Client: The target is a bacterial protein, HicB-like antitoxin of toxin-antitoxin system domain-containing protein.

Target sequence: MKKYAIVVERAERNYAAYVPDLPGCVATGVTVEETERHLREAIELHIEGMREDGLEVPDPSSIVDYLEIAGGLL

Starting minibinder: SVEEIAEKIEEKLKKAEEEEETSGLSPEEREELIQTLEYFYYVIKRRGLKDEGAVRRMIRIAAKIYRDNEVKSEVFEELLQ

Computed backbone of the complex, before any changes:
């Protein structure tokens, strides 16, 4: 079981998400939960499609993290 | 080409805003389609996804994800033609 990092972005009226290690593997949704459901399916289909096209599937290599920044510093 | 696909996305966005391509969708479903197409355009133009194979795969996957909604699914299939 491989773990791909994902990023979920808040848009004006919905959410979008992408997989840094899989260019073009994206999804949208009305909620974060729906977006992640769509992205999970998109990841599976993206990997399947790359293999059908004879391409090597990139291994997970990205890490997404949070850094705390003091509110008054800036 | 990737540019031709982006042009088709722009055309679909115009039609969806005029409601010609989205007959049979609720207002919510139409808005979701528009937002997805806008995101694909953003990914191509602003994030610079230039690999035509990857762009076509992105769109083909959207058609599969929305397979239970024939109107939405057909929009994505038409982009691949």
């Amino acid at each position: 079981m491989k773990k791909y990092a994902i990023v979920v972005e808040r848009a004006e009226r919905n959410y979008a998400a992408y997989v840094p290690d899989l260019p073009g593997c994206v999804a949208t949704g009305v909620t974060v939960e729906e977006t992640e459901r769509h992205l999970r399916e998109a990841i599976e289909l993206h990997i399947e499609g790359m293999r059908e096209d004879g391409l090597e599937v990139p291994d997970p290599s990205s890490i997404v993290d949070y850094l705390e920044i003091a509110g008054g510093l800036l | 080409s990737v540019e031709e696909i982006a042009e088709k996305i722009e055309e679909k966005l115009k039609k969806a805003e005029e409601e010609e391509e989205t007959s049979g969708l609720s207002p919510e479903e139409r808005e979701e389609l528009i937002q997805t197409l806008e995101y694909f355009y953003y990914v191509i133009k602003r994030r610079g996804l230039k690999d035509e194979g990857a762009v076509r795969r992105m769109i083909r996957i959207a058609a599969k994800i929305y397979r239970d909604n024939e109107v939405k699914s057909e929009v994505f299939e038409e982009l691949l033609q």

Consultant: All structures and outcomes here are computed predictions, with no binding measured.

Client: The binder's loop residue Leu49 rests against target Pro23. Can the L49M variant out-bind the starting design?

Consultant: No, it is predicted to fall short. Met49 keeps that contact and also reaches target Gly24, so the contacts don't explain the loss. Perhaps branched leucine fits better than flexible methionine. The starting sequence remains the working design.

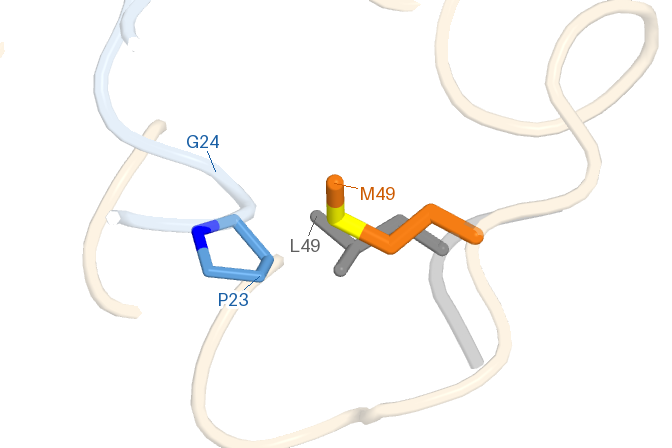
L49M beside target Pro23 and Gly24, with the old side chain gray, the new one orange and target residues blue. Here and below, any dashes link polar atoms that lie close in one sampled model; the text goes by what most predictions agree on, which may be fewer bonds.

Client: Binder Tyr66 lies against target His38, while Gly53 and Gln81 have no lasting partners. Could G53K/Y66W/Q81N weaken the interaction?

Consultant: Unlikely; it is expected to strengthen it, and this becomes the working design. Lys53 grazes target Asp53, Trp66 brushes target Thr28 and His38, and Asn81 stays clear. Charge attraction or the broader ring may help, but these contacts are faint and no single replacement can take the credit.

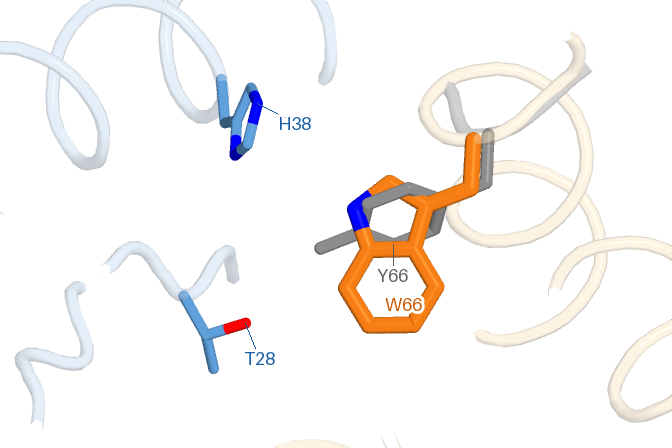
Y66W with target Thr28 and His38.

Client: Tyr39, in the binder's second helix, covers target Ala16, Val26 and Thr28. Is Y39E something I'd regret ordering?

Consultant: Probably; predicted binding gets far worse. Of those partners Glu39 keeps only Val26, and it sits near target Glu9. Binder Gln35 also loses its hydrogen bond to target Asn14. The likely cost is stripping a ring from a largely nonpolar strand surface while bringing two negative charges together.

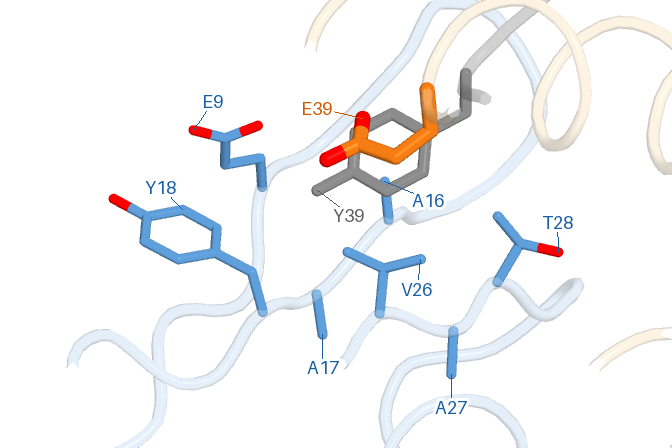
Y39E among target residues including Glu9, Ala16, Val26 and Thr28.

Client: Binder Arg47, in the same helix, forms a salt bridge with target Glu9 and leans on Tyr18. Is R47F predicted to strengthen or weaken binding?

Consultant: To weaken it greatly. Phe47 still meets target Tyr18, but the salt bridge is gone. That suggests packing alone is insufficient here, and that a positive charge near Glu9 matters.

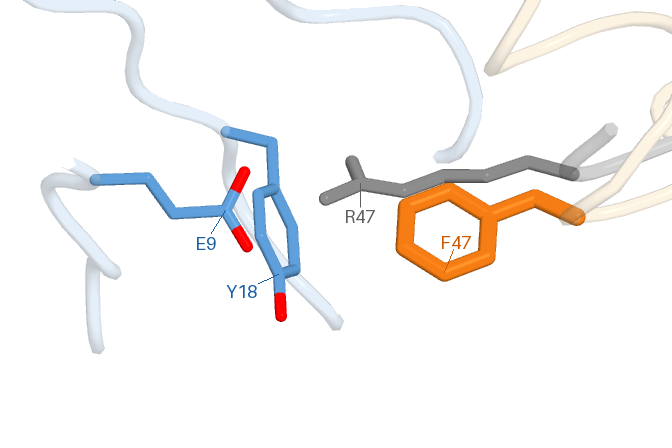
R47F with target Glu9 and Tyr18.

Client: Gln35, also in the binder's second helix, touches target Arg13 and hydrogen-bonds to Asn14. Can Q35F out-bind the working design?

Consultant: Yes, the prediction is that it can, so Q35F is carried forward. Phe35 gives up the hydrogen bond and the Arg13 contact but spreads across target Ala11, Asn14, Tyr15, Ala16 and Thr28. Burying that surface under a flat ring probably outweighs the lost polar interaction.

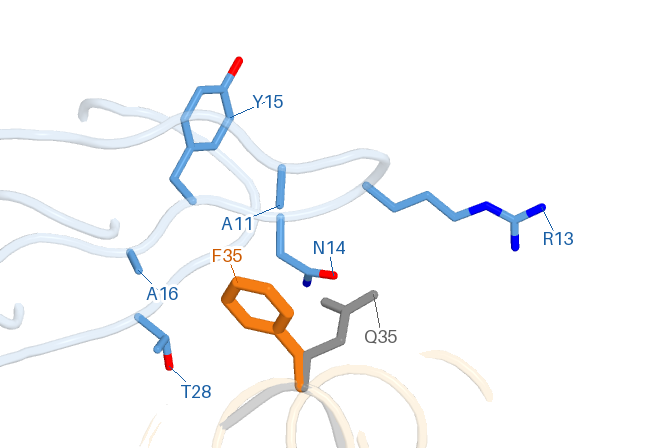
Q35F with target Ala11, Arg13, Asn14, Tyr15, Ala16 and Thr28.

Client: Back to binder Tyr39, over target Ala16, Val26 and Thr28. Could Y39T weaken the interaction?

Consultant: Yes, it likely does in the model. Thr39 holds Val26 and Thr28 but misses Ala16, and neighboring binder Phe40 loses target Val26. Since threonine adds no charge, the reach of tyrosine's ring seems to matter in itself. Tyr39 stays.

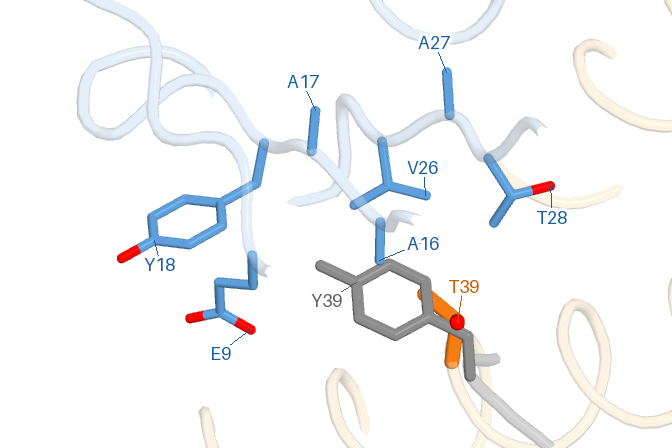
Y39T among target residues including Ala16, Val26 and Thr28.

Client: One turn along, binder Val43 only skims target Val26. Would I regret ordering V43T?

Consultant: Not really; predicted binding is about unchanged. Thr43 skims Val26 too, and such a marginal contact apparently tolerates a polar side chain of similar shape. The working design keeps valine.

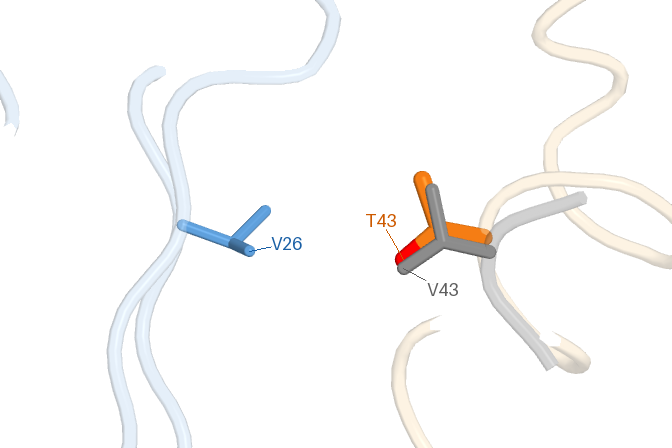
V43T beside target Val26.

Client: Binder Glu31 forms a salt bridge with target Arg13. In the third helix, Ile61 nestles against target Ala42, Leu45 and His46, and Asp68 sits near the like-charged target Glu41. Is E31A/I61F/D68N predicted to strengthen or weaken binding?

Consultant: To weaken it. Ala31 and Asn68 have no stable partners, Phe61 loses His46, and binder Arg57 slips off target His46 and Met50. The bulky ring may disturb the fit between helices, outweighing any relief from charge repulsion, though its effect can't be separated from the other replacements.

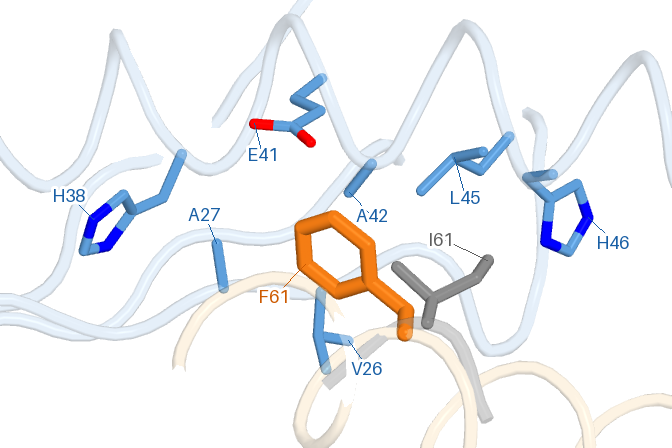
I61F among target residues including Ala42, Leu45 and His46.

Client: Leu13, in the binder's first helix, doesn't engage the target. Can L13I out-bind the working design?

Consultant: No, it ties in the prediction. Ile13 is also away from the interface, so this conservative replacement presumably changes little that the target encounters. Leucine stays.

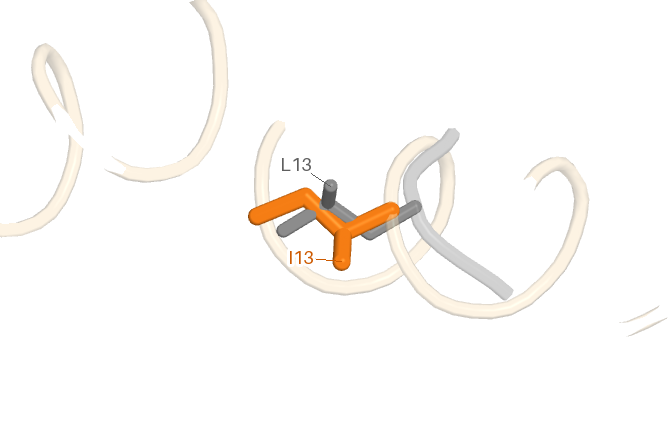
L13I, with no target residue near enough to draw.

Client: Binder Leu49 now rests on both Pro23 and Gly24 of the target. Could L49F weaken the interaction?

Consultant: Yes, weaker binding is expected. Phe49 touches the same pair, while binder Glu32 loses target Val30. The local contacts offer no clear reason, but with methionine also worse, this loop seems to suit leucine's size and shape.

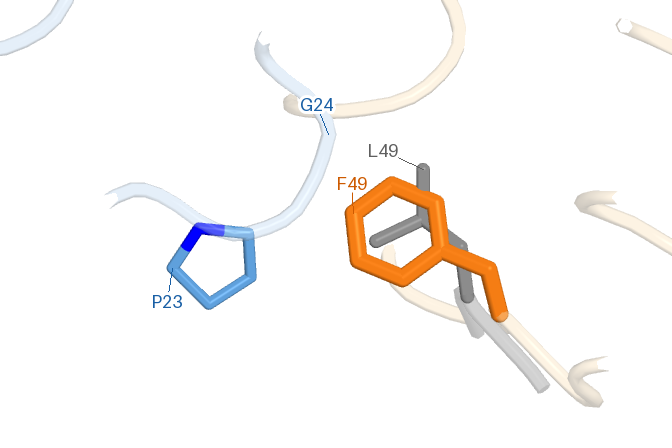
L49F with target Pro23 and Gly24.

Client: Met58, in the binder's third helix, presses on target Val26. Is M58P an order I'd regret?

Consultant: Probably; modelled binding gets much worse. Pro58 still touches Val26, but binder Arg57, Ile61 and Lys64 lose target Met50, His46 and Leu45, respectively. Proline lacks the backbone hydrogen-bond donor a helix needs, so it likely distorts this stretch. A new salt bridge from binder Lys53 to target Asp53 doesn't make up for it.

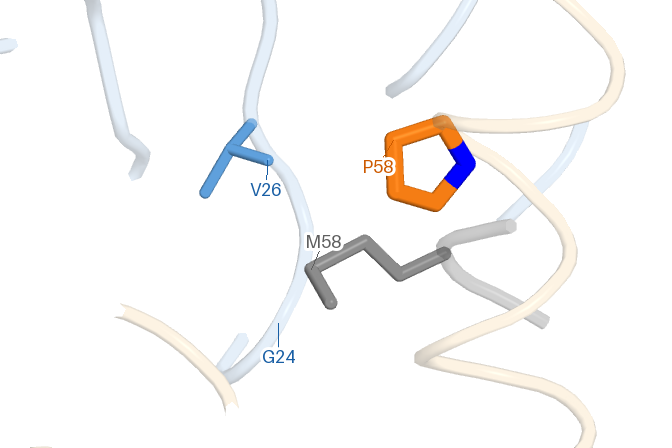
M58P with target Gly24 and Val26.

Client: In the working design, binder Arg47 leans on target Tyr18, no longer with a steady bridge to Glu9. Is R47K predicted to strengthen or weaken binding?

Consultant: Neither; predicted binding stays about the same. Lys47 keeps the Tyr18 contact, and binder Tyr39 gains a hydrogen bond to target Glu9. Set beside R47F, this suggests that either long, positive side chain serves. Arginine stays.

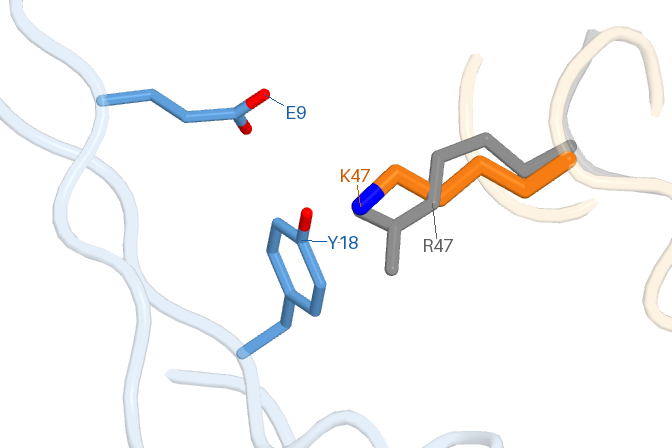
R47K with target Glu9 and Tyr18.

Client: Binder Glu19, in a loop, and Ala62, in the third helix, have no regular target contact, and Ala54 just brushes target Pro23. Can E19G/A54V/A62N out-bind the working design?

Consultant: No, it is a predicted tie and isn't kept. Gly19 stays clear, Val54 grazes target Pro23 and Gly24, and Asn62 hydrogen-bonds to the backbone of target Val26. Binder Asn69 also bonds to target His38, but Phe40 and Arg57 lose target Val26 and Gly49, respectively. The gains and losses may cancel.

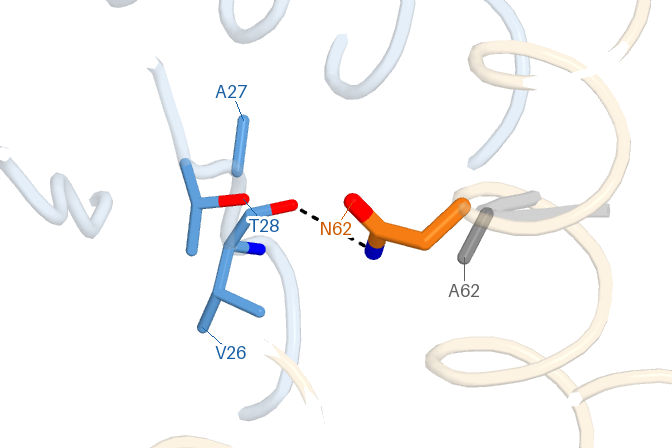
A62N with target Val26, Ala27 and Thr28.

Client: Binder Phe35 spans target Ala11, Asn14, Tyr15, Ala16 and Thr28, while Ala62 and the loop residue Glu74 lack partners. Could F35Q/A62N/E74R weaken the interaction?

Consultant: Unlikely; it is expected to stay similar. Gln35 retains only Asn14, Asn62 again bonds to target Val26's backbone, and Arg74 remains unengaged. Since phenylalanine beats glutamine as a lone replacement, something probably compensates, perhaps that bond or a new one from binder Tyr39 to target Glu9. The working design is unchanged.

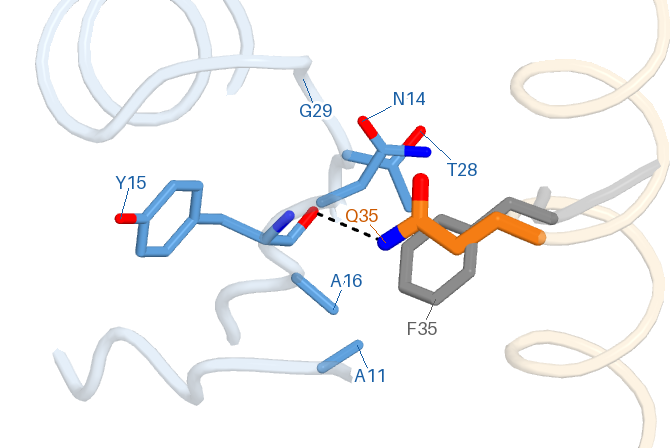
F35Q among target residues including Ala11, Asn14, Tyr15, Ala16 and Thr28.

Client: Binder Phe35 covers that same patch, Phe40 touches target Val26, and Arg57 lies along target His46, Gly49 and Met50 while pairing with Asp53. Would I regret ordering F35M/F40M/R57A?

Consultant: Probably; computed binding gets far worse. Met35 reaches only target Arg13 and Asn14, Met40 disengages, and Ala57 scarcely meets His46, with no salt bridge. Thinning the contacts on the target's strands and helix together is the likely cause, though each replacement's share is unknown.

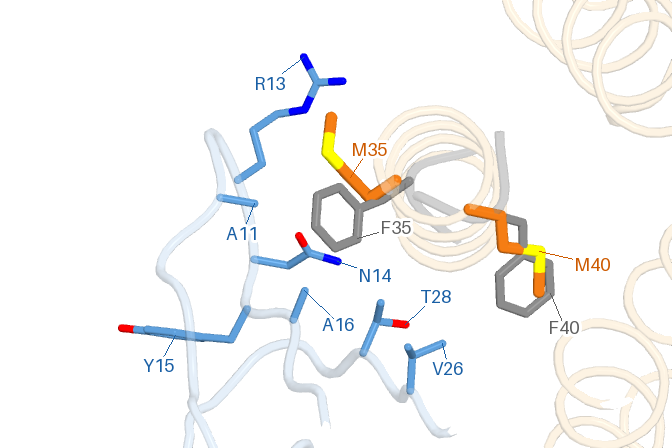
F35M/F40M among target residues including Arg13, Asn14, Ala16 and Val26.

Client: Glu31, in the binder's second helix, both lies against target Arg13 and pairs with its charge. Is E31V predicted to strengthen or weaken binding?

Consultant: Neither; predicted binding is about level. Val31 keeps touching Arg13 without the salt bridge, which suggests that this charge pair contributes little. The working design retains Glu31.

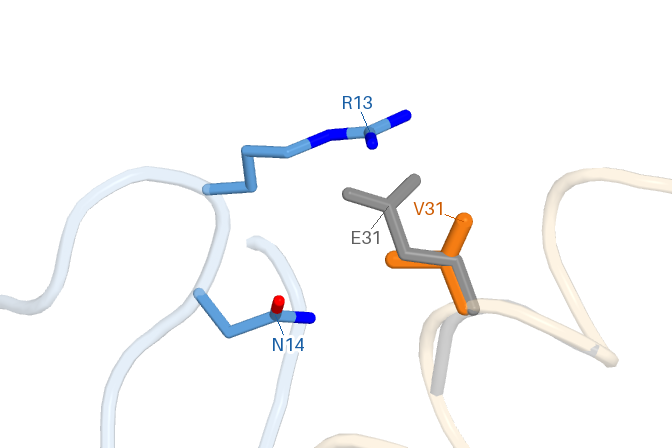
E31V with target Arg13 and Asn14.

Client: Binder Phe35 covers the patch around target Ala16, Arg47 meets target Tyr18, and Ile65 sits against target His38 and Glu41. Can F35V/R47F/I65G out-bind the working design?

Consultant: No, it is predicted to fall far short. Val35 touches only target Asn14, Phe47 keeps Tyr18 but carries no charge, and Gly65 loses both partners. Binder Thr36 also loses its hydrogen bond to target Thr28. R47F is already costly alone in an earlier design; reduced packing and a helix-loosening glycine may add to that.

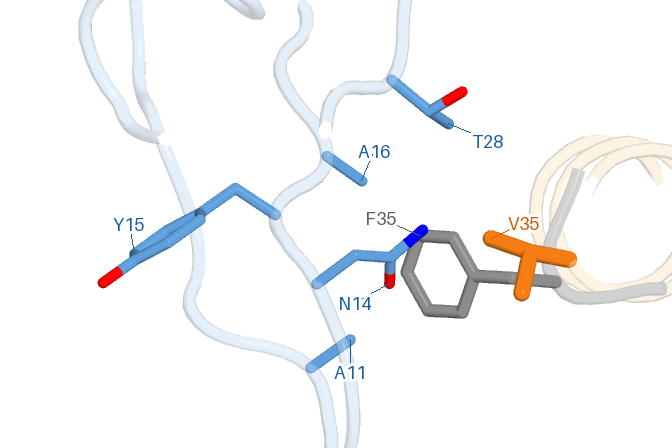
F35V with target Ala11, Asn14, Tyr15, Ala16 and Thr28.

Client: Which design comes out best overall?

Consultant: The one carrying Q35F/G53K/Y66W/Q81N. It is predicted to bind far better than the start, and its interface is modelled with confidence.

Final sequence: SVEEIAEKIEEKLKKAEEEEETSGLSPEEREELIFTLEYFYYVIKRRGLKDEKAVRRMIRIAAKIWRDNEVKSEVFEELLN

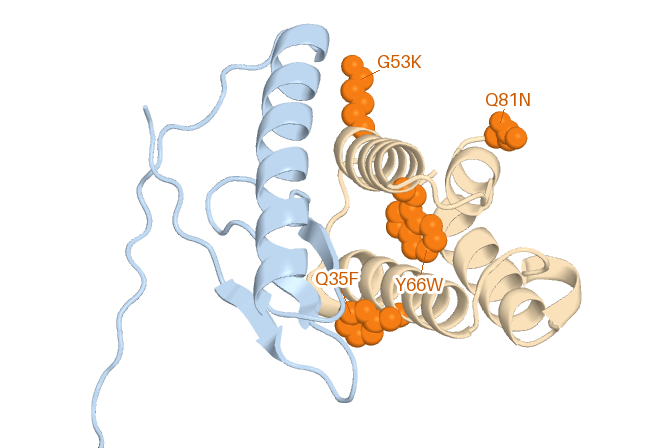
The final complex, with the target pale blue, the binder pale orange and side chains that differ from the start as orange spheres.

Client: So what does this target want from a binder?

Consultant: The predictions favor aromatic rings over the target's strands: binder Phe35 and Tyr39 on the surface around target Ala16, Val26 and Thr28, supported by binder Thr36 and Phe40. They favor arginine or lysine at binder position 47, near target Glu9 and Tyr18, and leucine at 49, against target Pro23 and Gly24.

Along the target's helix, the favored design uses nonpolar Ile61 and Ile65, plus Arg57 paired with target Asp53. The evidence for those three, as for binder Lys53 and Trp66, comes only from combined replacements. Binder positions 13, 31 and 43 tolerate the single replacements tried, and extra hydrogen bonds don't guarantee a predicted gain.

In the binder, the predictions argue against an acidic or small residue at 39, trading the charge at 47 for a ring, methionine or phenylalanine at 49, proline within the third helix, and shrinking several interface side chains at once.